# Nanobody variants against an AraC-like ligand binding domain

The target was a bacterial AraC-like ligand binding domain-containing protein.

Target sequence: MNKIDFKTFEREALASGHDEALERRWEPNSQQGTHSHPFDAEAVVVQGEMWLTCKGTTRHLLPGDTFTLERGELHEERYGPVGATYWVARRNAVKREQGASTPDEKSVL

Starting nanobody, numbered sequentially along the chain: EVQLVESGGGLVKPGGSLRLSCAASGFDDDDSIMAWFRQAPGKEREFVSAIRPKKLTFYADSVKGRFTISRDNAKNSLYLQMNSLRAEDTAVYYCAAKPRSHGFMWFGLLYKYWGQGTLVTVSS

Predicted structure:
Amino acid sequence: MNKIDFKTFEREALASGHDEALERRWEPNSQQGTHSHPFDAEAVVVQGEMWLTCKGTTRHLLPGDTFTLERGELHEERYGPVGATYWVARRNAVKREQGASTPDEKSVL
Amino acid sequence: EVQLVESGGGLVKPGGSLRLSCAASGFDDDDSIMAWFRQAPGKEREFVSAIRPKKLTFYADSVKGRFTISRDNAKNSLYLQMNSLRAEDTAVYYCAAKPRSHGFMWFGLLYKYWGQGTLVTVSS
Repeated sequence: MNKIDFKTFEREALASGHDEALERRWEPNSQQGTHSHPFDAEAVVVQGEMWLTCKGTTRHLLPGDTFTLERGELHEERYGPVGATYWVARRNAVKREQGASTPDEKSVL
Repeated sequence: EVQLVESGGGLVKPGGSLRLSCAASGFDDDDSIMAWFRQAPGKEREFVSAIRPKKLTFYADSVKGRFTISRDNAKNSLYLQMNSLRAEDTAVYYCAAKPRSHGFMWFGLLYKYWGQGTLVTVSS
């Protein structure tokens, strides 16, 4: 697995028509119960590990593994004992120009 | 050993057409995603189009409606039909492939195999 540069991910995500790209870091052993969001998401795990449950199936995701979620798709997540980091590209995430000061507060995929 | 070799580049006037080909060898095309990327002089490489083994296609917004990707699994070949060409389509075009299991289509760093490129110049 070649080292992945977030800036390259962001540039290619935007060029492919996604609205934004984010690096998301999750605390050890954290969980996100069943939820959905109004945007499509495509993501790659770059550090740590997570479990994603969607459509009744749970996937164990390691660095290099990818996942996609359509808007409105119900899912839940659990993060491993060292947490996890993933890079995510979103489509139909309405721009948050007013929120450009500090990190995005959204806690969802 | 995987090899990808592009051909079909050349000089064409705006509004014209070209068809690029990519000959692939040494991999199982039933287990791969194939794509075209391009790099214009002085710019970063960008995604153009991708196709899954079962014909599902993806296009960058800038080429949608003008370019058509196809593959012939019997010949281990990938094609890009480029119509209504514009000056901004001038670039070296690269054929690329990755295992199907490595996720989404547009992220070039997930692609394991790359051709050496074929130059397309769109100029009056």

All structures here were modelled, so every effect on binding is a prediction rather than a measurement.

## CDR3 between the target's helix and strands

The first variant carried His102Pro/Phe104Val/Phe107Tyr, all in the binder's CDR3. In the starting design, His102 grazed target Thr66, Phe104 lay against target Phe9, Glu42, Ala43, Val44 and Thr66, and Phe107 rested on target Thr8 and Phe9. The predicted outcome was a large improvement in binding, and this variant became the parent for the next comparisons.

Pro102 sat against target Thr66 and Phe67, with a backbone hydrogen bond to Thr66. Val104 covered a smaller patch but formed a backbone hydrogen bond to target Glu42. Tyr107 additionally reached target Trp87, and binder Leu110 met target Val44. The loop may have settled closer to the target's strands, though this comparison could not divide the credit among the substitutions.

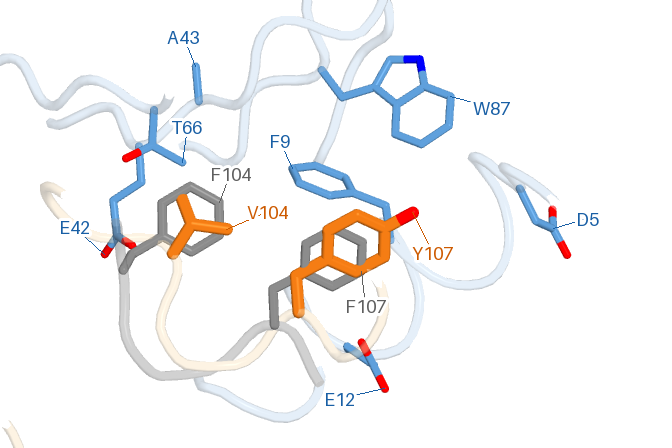
Phe107Tyr and Phe104Val near target Phe9, Glu42, Thr66 and Trp87, with old side chains in gray, new ones in orange and target residues in blue. Here and below, any dashes link polar atoms that lie close in one sampled model; the text counts only contacts that most of the models share.

Trp106Phe changed a binder residue that lay among target Phe9, Glu12, Ala13, Ser16, His18 and Ala89 and hydrogen-bonded to target Glu42. The prediction was that the target would be held far more weakly than by the parent. No reliable bound arrangement emerged. Phenylalanine is smaller than tryptophan and lacks its ring NH, so it probably gave up both packing and the hydrogen bond.

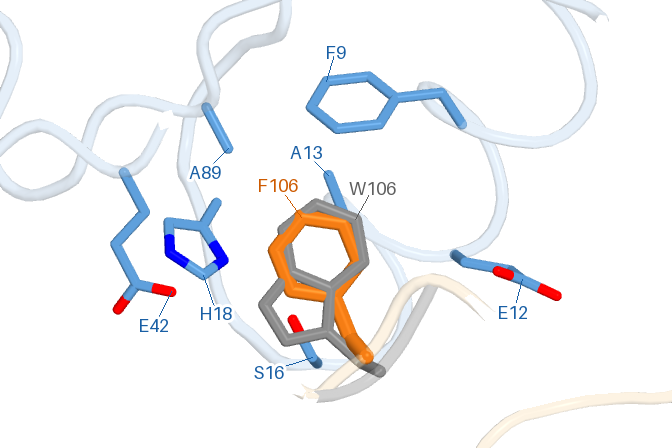
Trp106Phe among target Phe9, Glu12, His18 and Glu42.

Pro102Phe/Trp106Ile/Tyr107Gln replaced the same tryptophan, along with the proline on target Thr66 and Phe67 and the tyrosine on target Thr8, Phe9 and Trp87. Computationally, this binder compared very unfavorably with the parent. Its position on the target was uncertain. Loss of the tryptophan may have been enough, but the effects could not be separated.

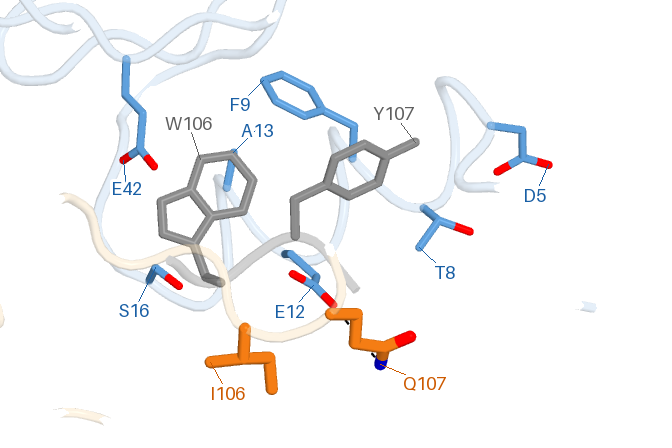
Trp106Ile and Tyr107Gln near target Thr8, Phe9, Glu12 and Glu42.

Trp106Tyr put another aromatic residue where the indole had spanned the target's helix and Glu42. Set against the parent, the variant was a much weaker predicted binder. It could not be placed with confidence. Tyrosine can donate a hydrogen bond, so a ring and a donor were apparently insufficient: the site probably depended on the indole's shape and the position of its NH.

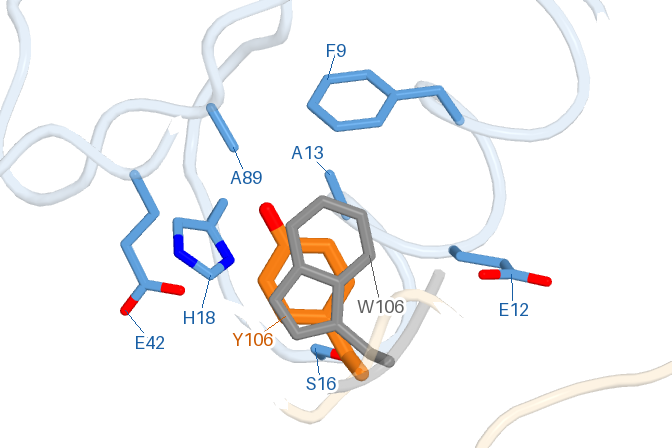
Trp106Tyr with target Phe9, Ala13, His18, Glu42 and Ala89.

Tyr107Ile exchanged the binder ring lying on target Thr8, Phe9 and Trp87 for a branched aliphatic side chain. The computed consequence for complex formation was a large loss relative to the parent. Ile107 touched target Phe9 and Val44 but no longer Thr8 or Trp87. Binder Pro102 also lost its packing against target Thr66, and binder Val104 its backbone bond to target Glu42, suggesting that the ring had helped seat the whole loop.

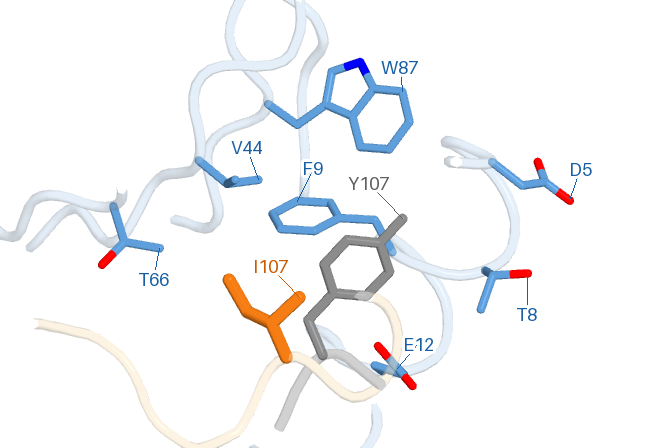
Tyr107Ile beside target Thr8, Phe9, Val44 and Trp87.

Pro102His restored the starting residue where proline had contacted target Thr66 and Phe67. With it, the modelled binder appeared to bind much less tightly than the parent. His102 only brushed Thr66, without the backbone hydrogen bond. Binder Leu110 left target Val44, and binder Lys64 came near the similarly charged target Arg91. This reversion isolated a contribution from proline, whose ring restricts the backbone and may have held it in a shape suited to the target strand.

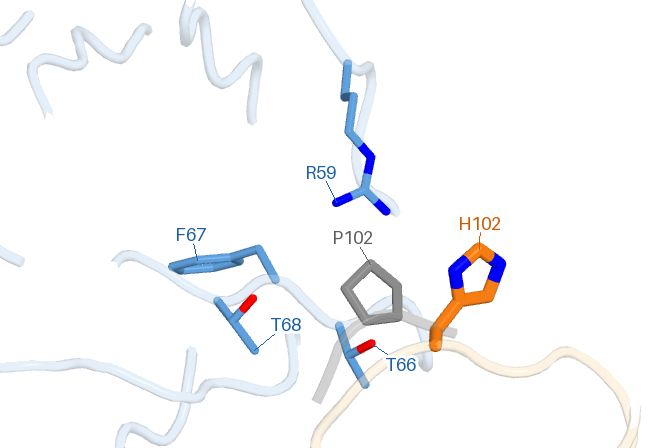
Pro102His beside target Arg59, Thr66, Phe67 and Thr68.

Val104Phe, another reversion, replaced the valine that touched target Glu42, Ala43 and Thr66 and bonded through its backbone to Glu42. The predicted result was a steep decline from the parent. Phe104 added contacts with target Phe9 and Val44, but the backbone bond to Glu42 disappeared, as did the one from binder Pro102 to target Thr66. Binder Leu110 shifted from target Val44 to Thr66. The bulky ring probably propped the main chain away from the strands, a cost that its wider contact did not repay.

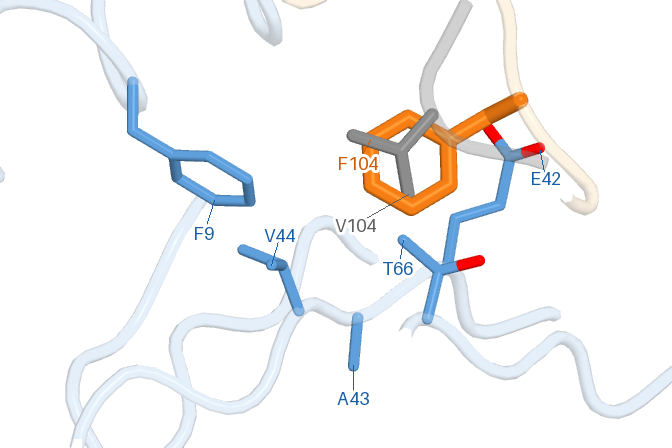
Val104Phe against target Phe9, Glu42, Ala43, Val44 and Thr66.

## The flanks and center of the CDR3 contact

Gly108Gln added a side chain where the binder had made only a backbone hydrogen bond to target Glu12. With this substitution, the target was expected to be held more tightly, and the variant became the parent. Gln108 kept the backbone bond, added a side-chain hydrogen bond to Glu12, and lay against target Thr8 and Glu12. Binder Pro102 also reached target Arg59. Glutamine likely suited this polar helix surface because its methylene groups can pack while its amide donates to a carboxylate.

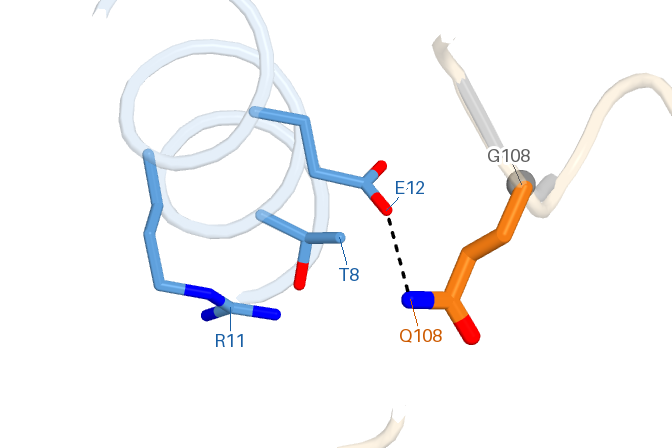
Gly108Gln beside target Thr8, Arg11 and Glu12.

Pro102His was then made in the new parent, where the proline touched target Arg59, Thr66 and Phe67 and retained its backbone bond to Thr66. In the computation, this variant bound far less favorably than the parent. No dependable complex was obtained. Gln108 apparently could not compensate for losing the proline on the other side of the loop.

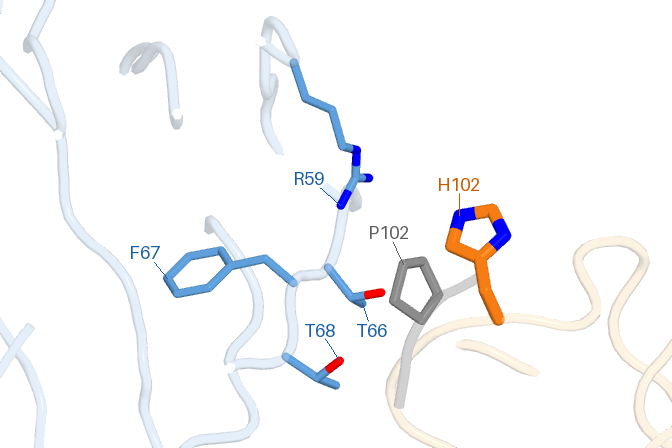
Pro102His in the Gln108 background, near target Arg59, Thr66 and Phe67.

Leu109Gly removed a binder side chain that rested on target Asp5, in the N-terminal loop. The variant was a stronger predicted binder than the parent and took its place. Gly109 only skimmed target Asn2 and Ile4. Binder framework residue Phe47 gained a backbone hydrogen bond to target Glu12, while binder Pro102 lost contact with target Arg59. The local contacts did not explain the gain. A hydrophobic leucine may have been a poor neighbor for aspartate, or glycine may have let the loop relax.

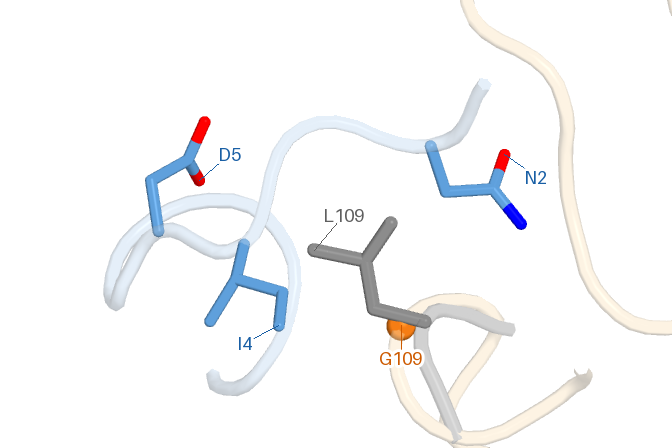
Leu109Gly near target Asn2, Ile4 and Asp5.

Gly103Asn/Trp106Gln/Tyr107His made the middle of CDR3 more polar. In the parent, Gly103 lightly touched target Glu42, Thr66 and Thr68, and Trp106 occupied its site between the target's helix and Glu42. Tyr107 lay on target Thr8, Phe9 and Trp87 and hydrogen-bonded to the backbone of target Asp5. The modelled effect on complex formation was a large loss. The binding geometry was unresolved. Removing so much aromatic surface was a plausible cause, although the asparagine may also have contributed.

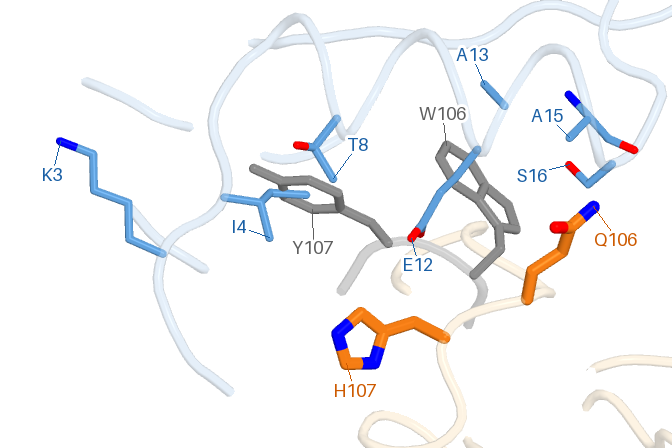
Trp106Gln and Tyr107His near target Ile4, Thr8, Glu12 and Ser16.

Pro102Phe/Trp106Phe/Gln108Ala replaced the proline bonded to target Thr66, the tryptophan bonded to target Glu42 and the glutamine bonded to target Glu12. With these substitutions, the binder was predicted to bind much less tightly than the parent. Modelling gave no trustworthy placement. The result agreed with the earlier effect of Trp106Phe alone, without showing what each substitution cost here.

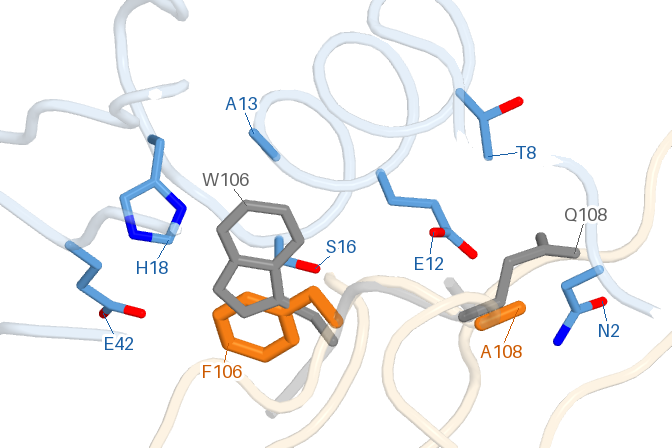
Trp106Phe and Gln108Ala overlaid on the parent's pose, near target Thr8, Glu12, His18 and Glu42.

Ser101Tyr/Gln108Asn/Gly109Gln altered both flanks of the loop. Ser101 had hydrogen-bonded to target Thr66, Gln108 had engaged target Thr8 and Glu12, and Gly109 had faint contact with target Asn2 and Ile4. The computed outcome was a sharp decline from the parent. The complex was too uncertain for its contacts to explain this. Crowding at binder position 101 or 109 and the shorter reach of asparagine were all possible causes.

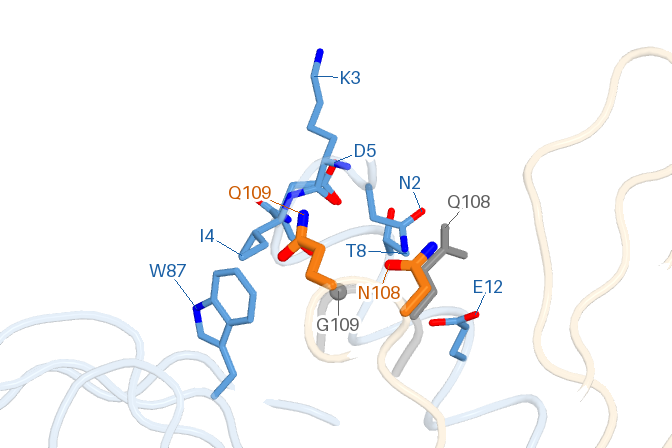
Gln108Asn and Gly109Gln overlaid on the parent's pose, near target Asn2, Ile4, Thr8 and Glu12.

Gln108Ala, made alone, trimmed the side chain that lay along target Thr8 and bonded to target Glu12. If it were adopted, the target was predicted to be held more weakly than by the parent. Ala108 kept only the backbone bond to Glu12. Binder framework residues Arg45, Phe47 and Asp61 lost backbone hydrogen bonds to target Arg11, Glu12 and Ala15, respectively, although binder Glu44 gained a salt bridge with Arg11. Besides making its own contacts, glutamine may therefore have steadied the framework against the helix.

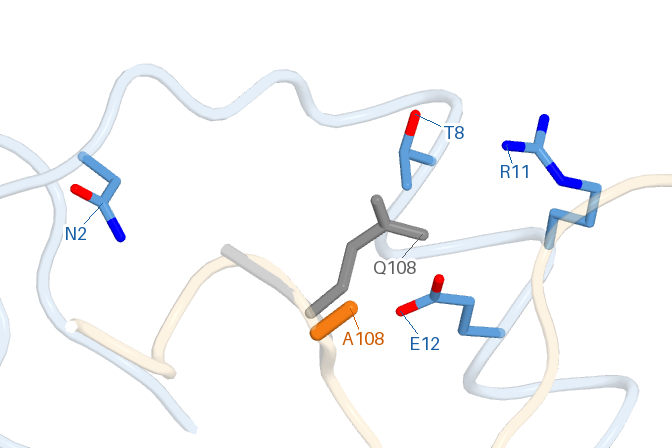
Gln108Ala beside target Thr8, Arg11 and Glu12.

Pro102Phe was next made on its own, at the residue whose backbone bonded to target Thr66. Its computed binding compared very poorly with the parent's. Phe102 found no lasting contact with the target. Binder Ser101 lost its bond to Thr66, and binder Val104 lost both its backbone bond to target Glu42 and its contact with target Ala43, while binder Leu110 gained contact with Thr66. Like histidine, phenylalanine probably failed to maintain the backbone shape that proline supplied.

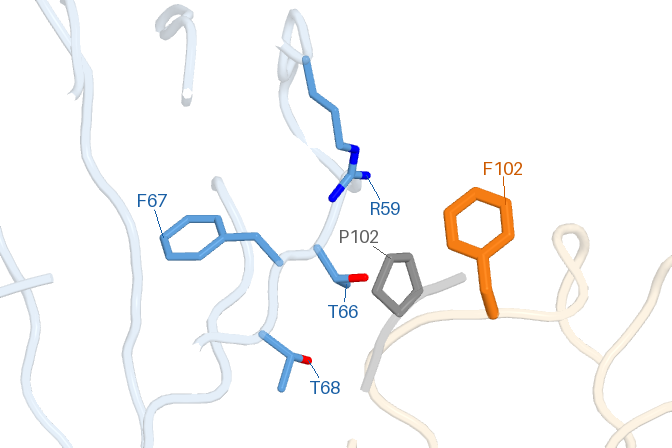
Pro102Phe near target Arg59, Thr66, Phe67 and Thr68.

Trp106Leu placed an aliphatic side chain where the indole had contacted the target's helix, His18, Glu42 and Ala89. Against the parent, this variant was a far weaker binder in the prediction. It yielded no convincing bound structure. Hydrophobicity alone seemed unable to replace the indole's broad face and hydrogen bond, in keeping with the other substitutions at this position.

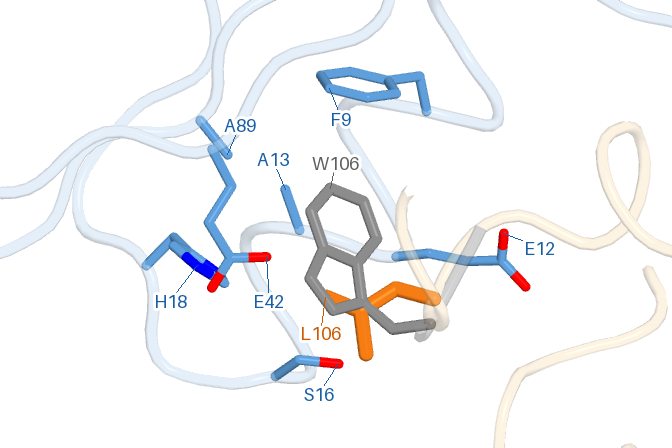
Trp106Leu overlaid on the parent's pose, among target Phe9, His18, Glu42 and Ala89.

## CDR2 at the end of the target's helix

Phe58His changed a binder CDR2 residue that leaned on target Ser16. The predicted consequence for complex formation was essentially no difference, and the parent was kept. His58 formed a hydrogen bond to the backbone of Ser16 in place of the packing contact. The two interactions may have been of similar value, since a polar group must give up bonds to water to make one at an interface.

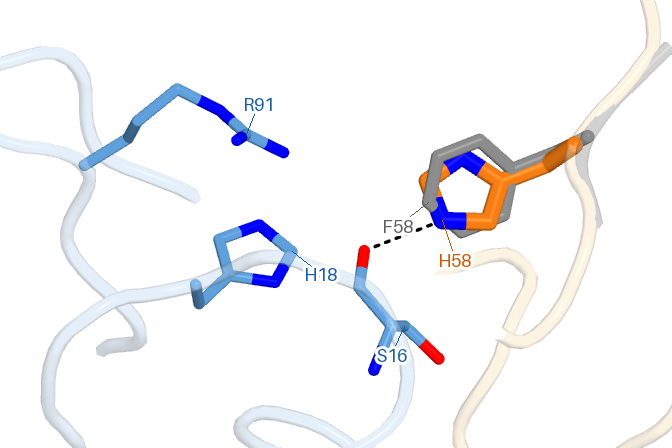
Phe58His near target Ser16, His18 and Arg91.

## The whole interface

The best design carried His102Pro/Phe104Val/Phe107Tyr/Gly108Gln/Leu109Gly. It was predicted to bind far better than the starting nanobody, and its interface was modelled with confidence.

Final sequence: EVQLVESGGGLVKPGGSLRLSCAASGFDDDDSIMAWFRQAPGKEREFVSAIRPKKLTFYADSVKGRFTISRDNAKNSLYLQMNSLRAEDTAVYYCAAKPRSPGVMWYQGLYKYWGQGTLVTVSS

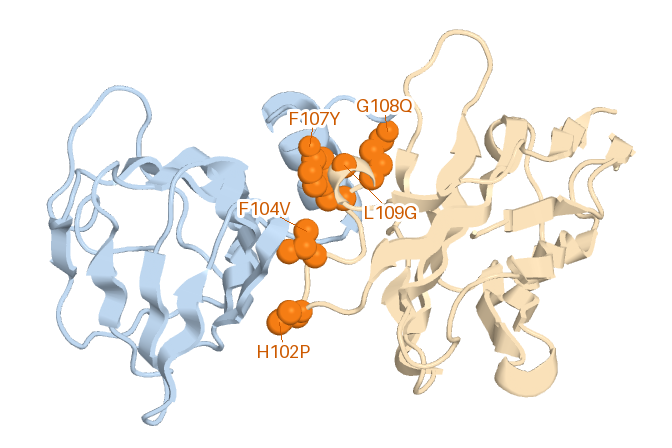
The final complex, with the target in pale blue, the binder in pale orange and side chains that differ from the start as orange spheres.

The predictions favored a CDR3 that set aromatic side chains against the target's helix and brought its own backbone close to the strands. Binder position 106 called for tryptophan, packed around target Phe9, Ala13 and His18 and bonded to target Glu42. Phenylalanine, tyrosine and leucine each fell far short. At binder position 107, tyrosine on target Thr8, Phe9 and Trp87 was strongly preferred to isoleucine, although it was never compared with phenylalanine in isolation.

Along the strands, the models favored proline at binder position 102 and a compact valine at 104, with backbone hydrogen bonds to target Thr66 and Glu42. Glutamine at binder position 108, reaching target Glu12, did better than glycine or alanine, and glycine did better than leucine at 109. Binder Ser101, Leu110 and framework residues Glu44, Arg45, Phe47 and Asp61 made further contacts that were not tested individually, while position 58 accepted phenylalanine or histidine.

The choices that the predictions most clearly disfavored in the binder were replacing Trp106, putting isoleucine at 107, and placing an aromatic ring at 102 or 104, even where that ring touched more of the target.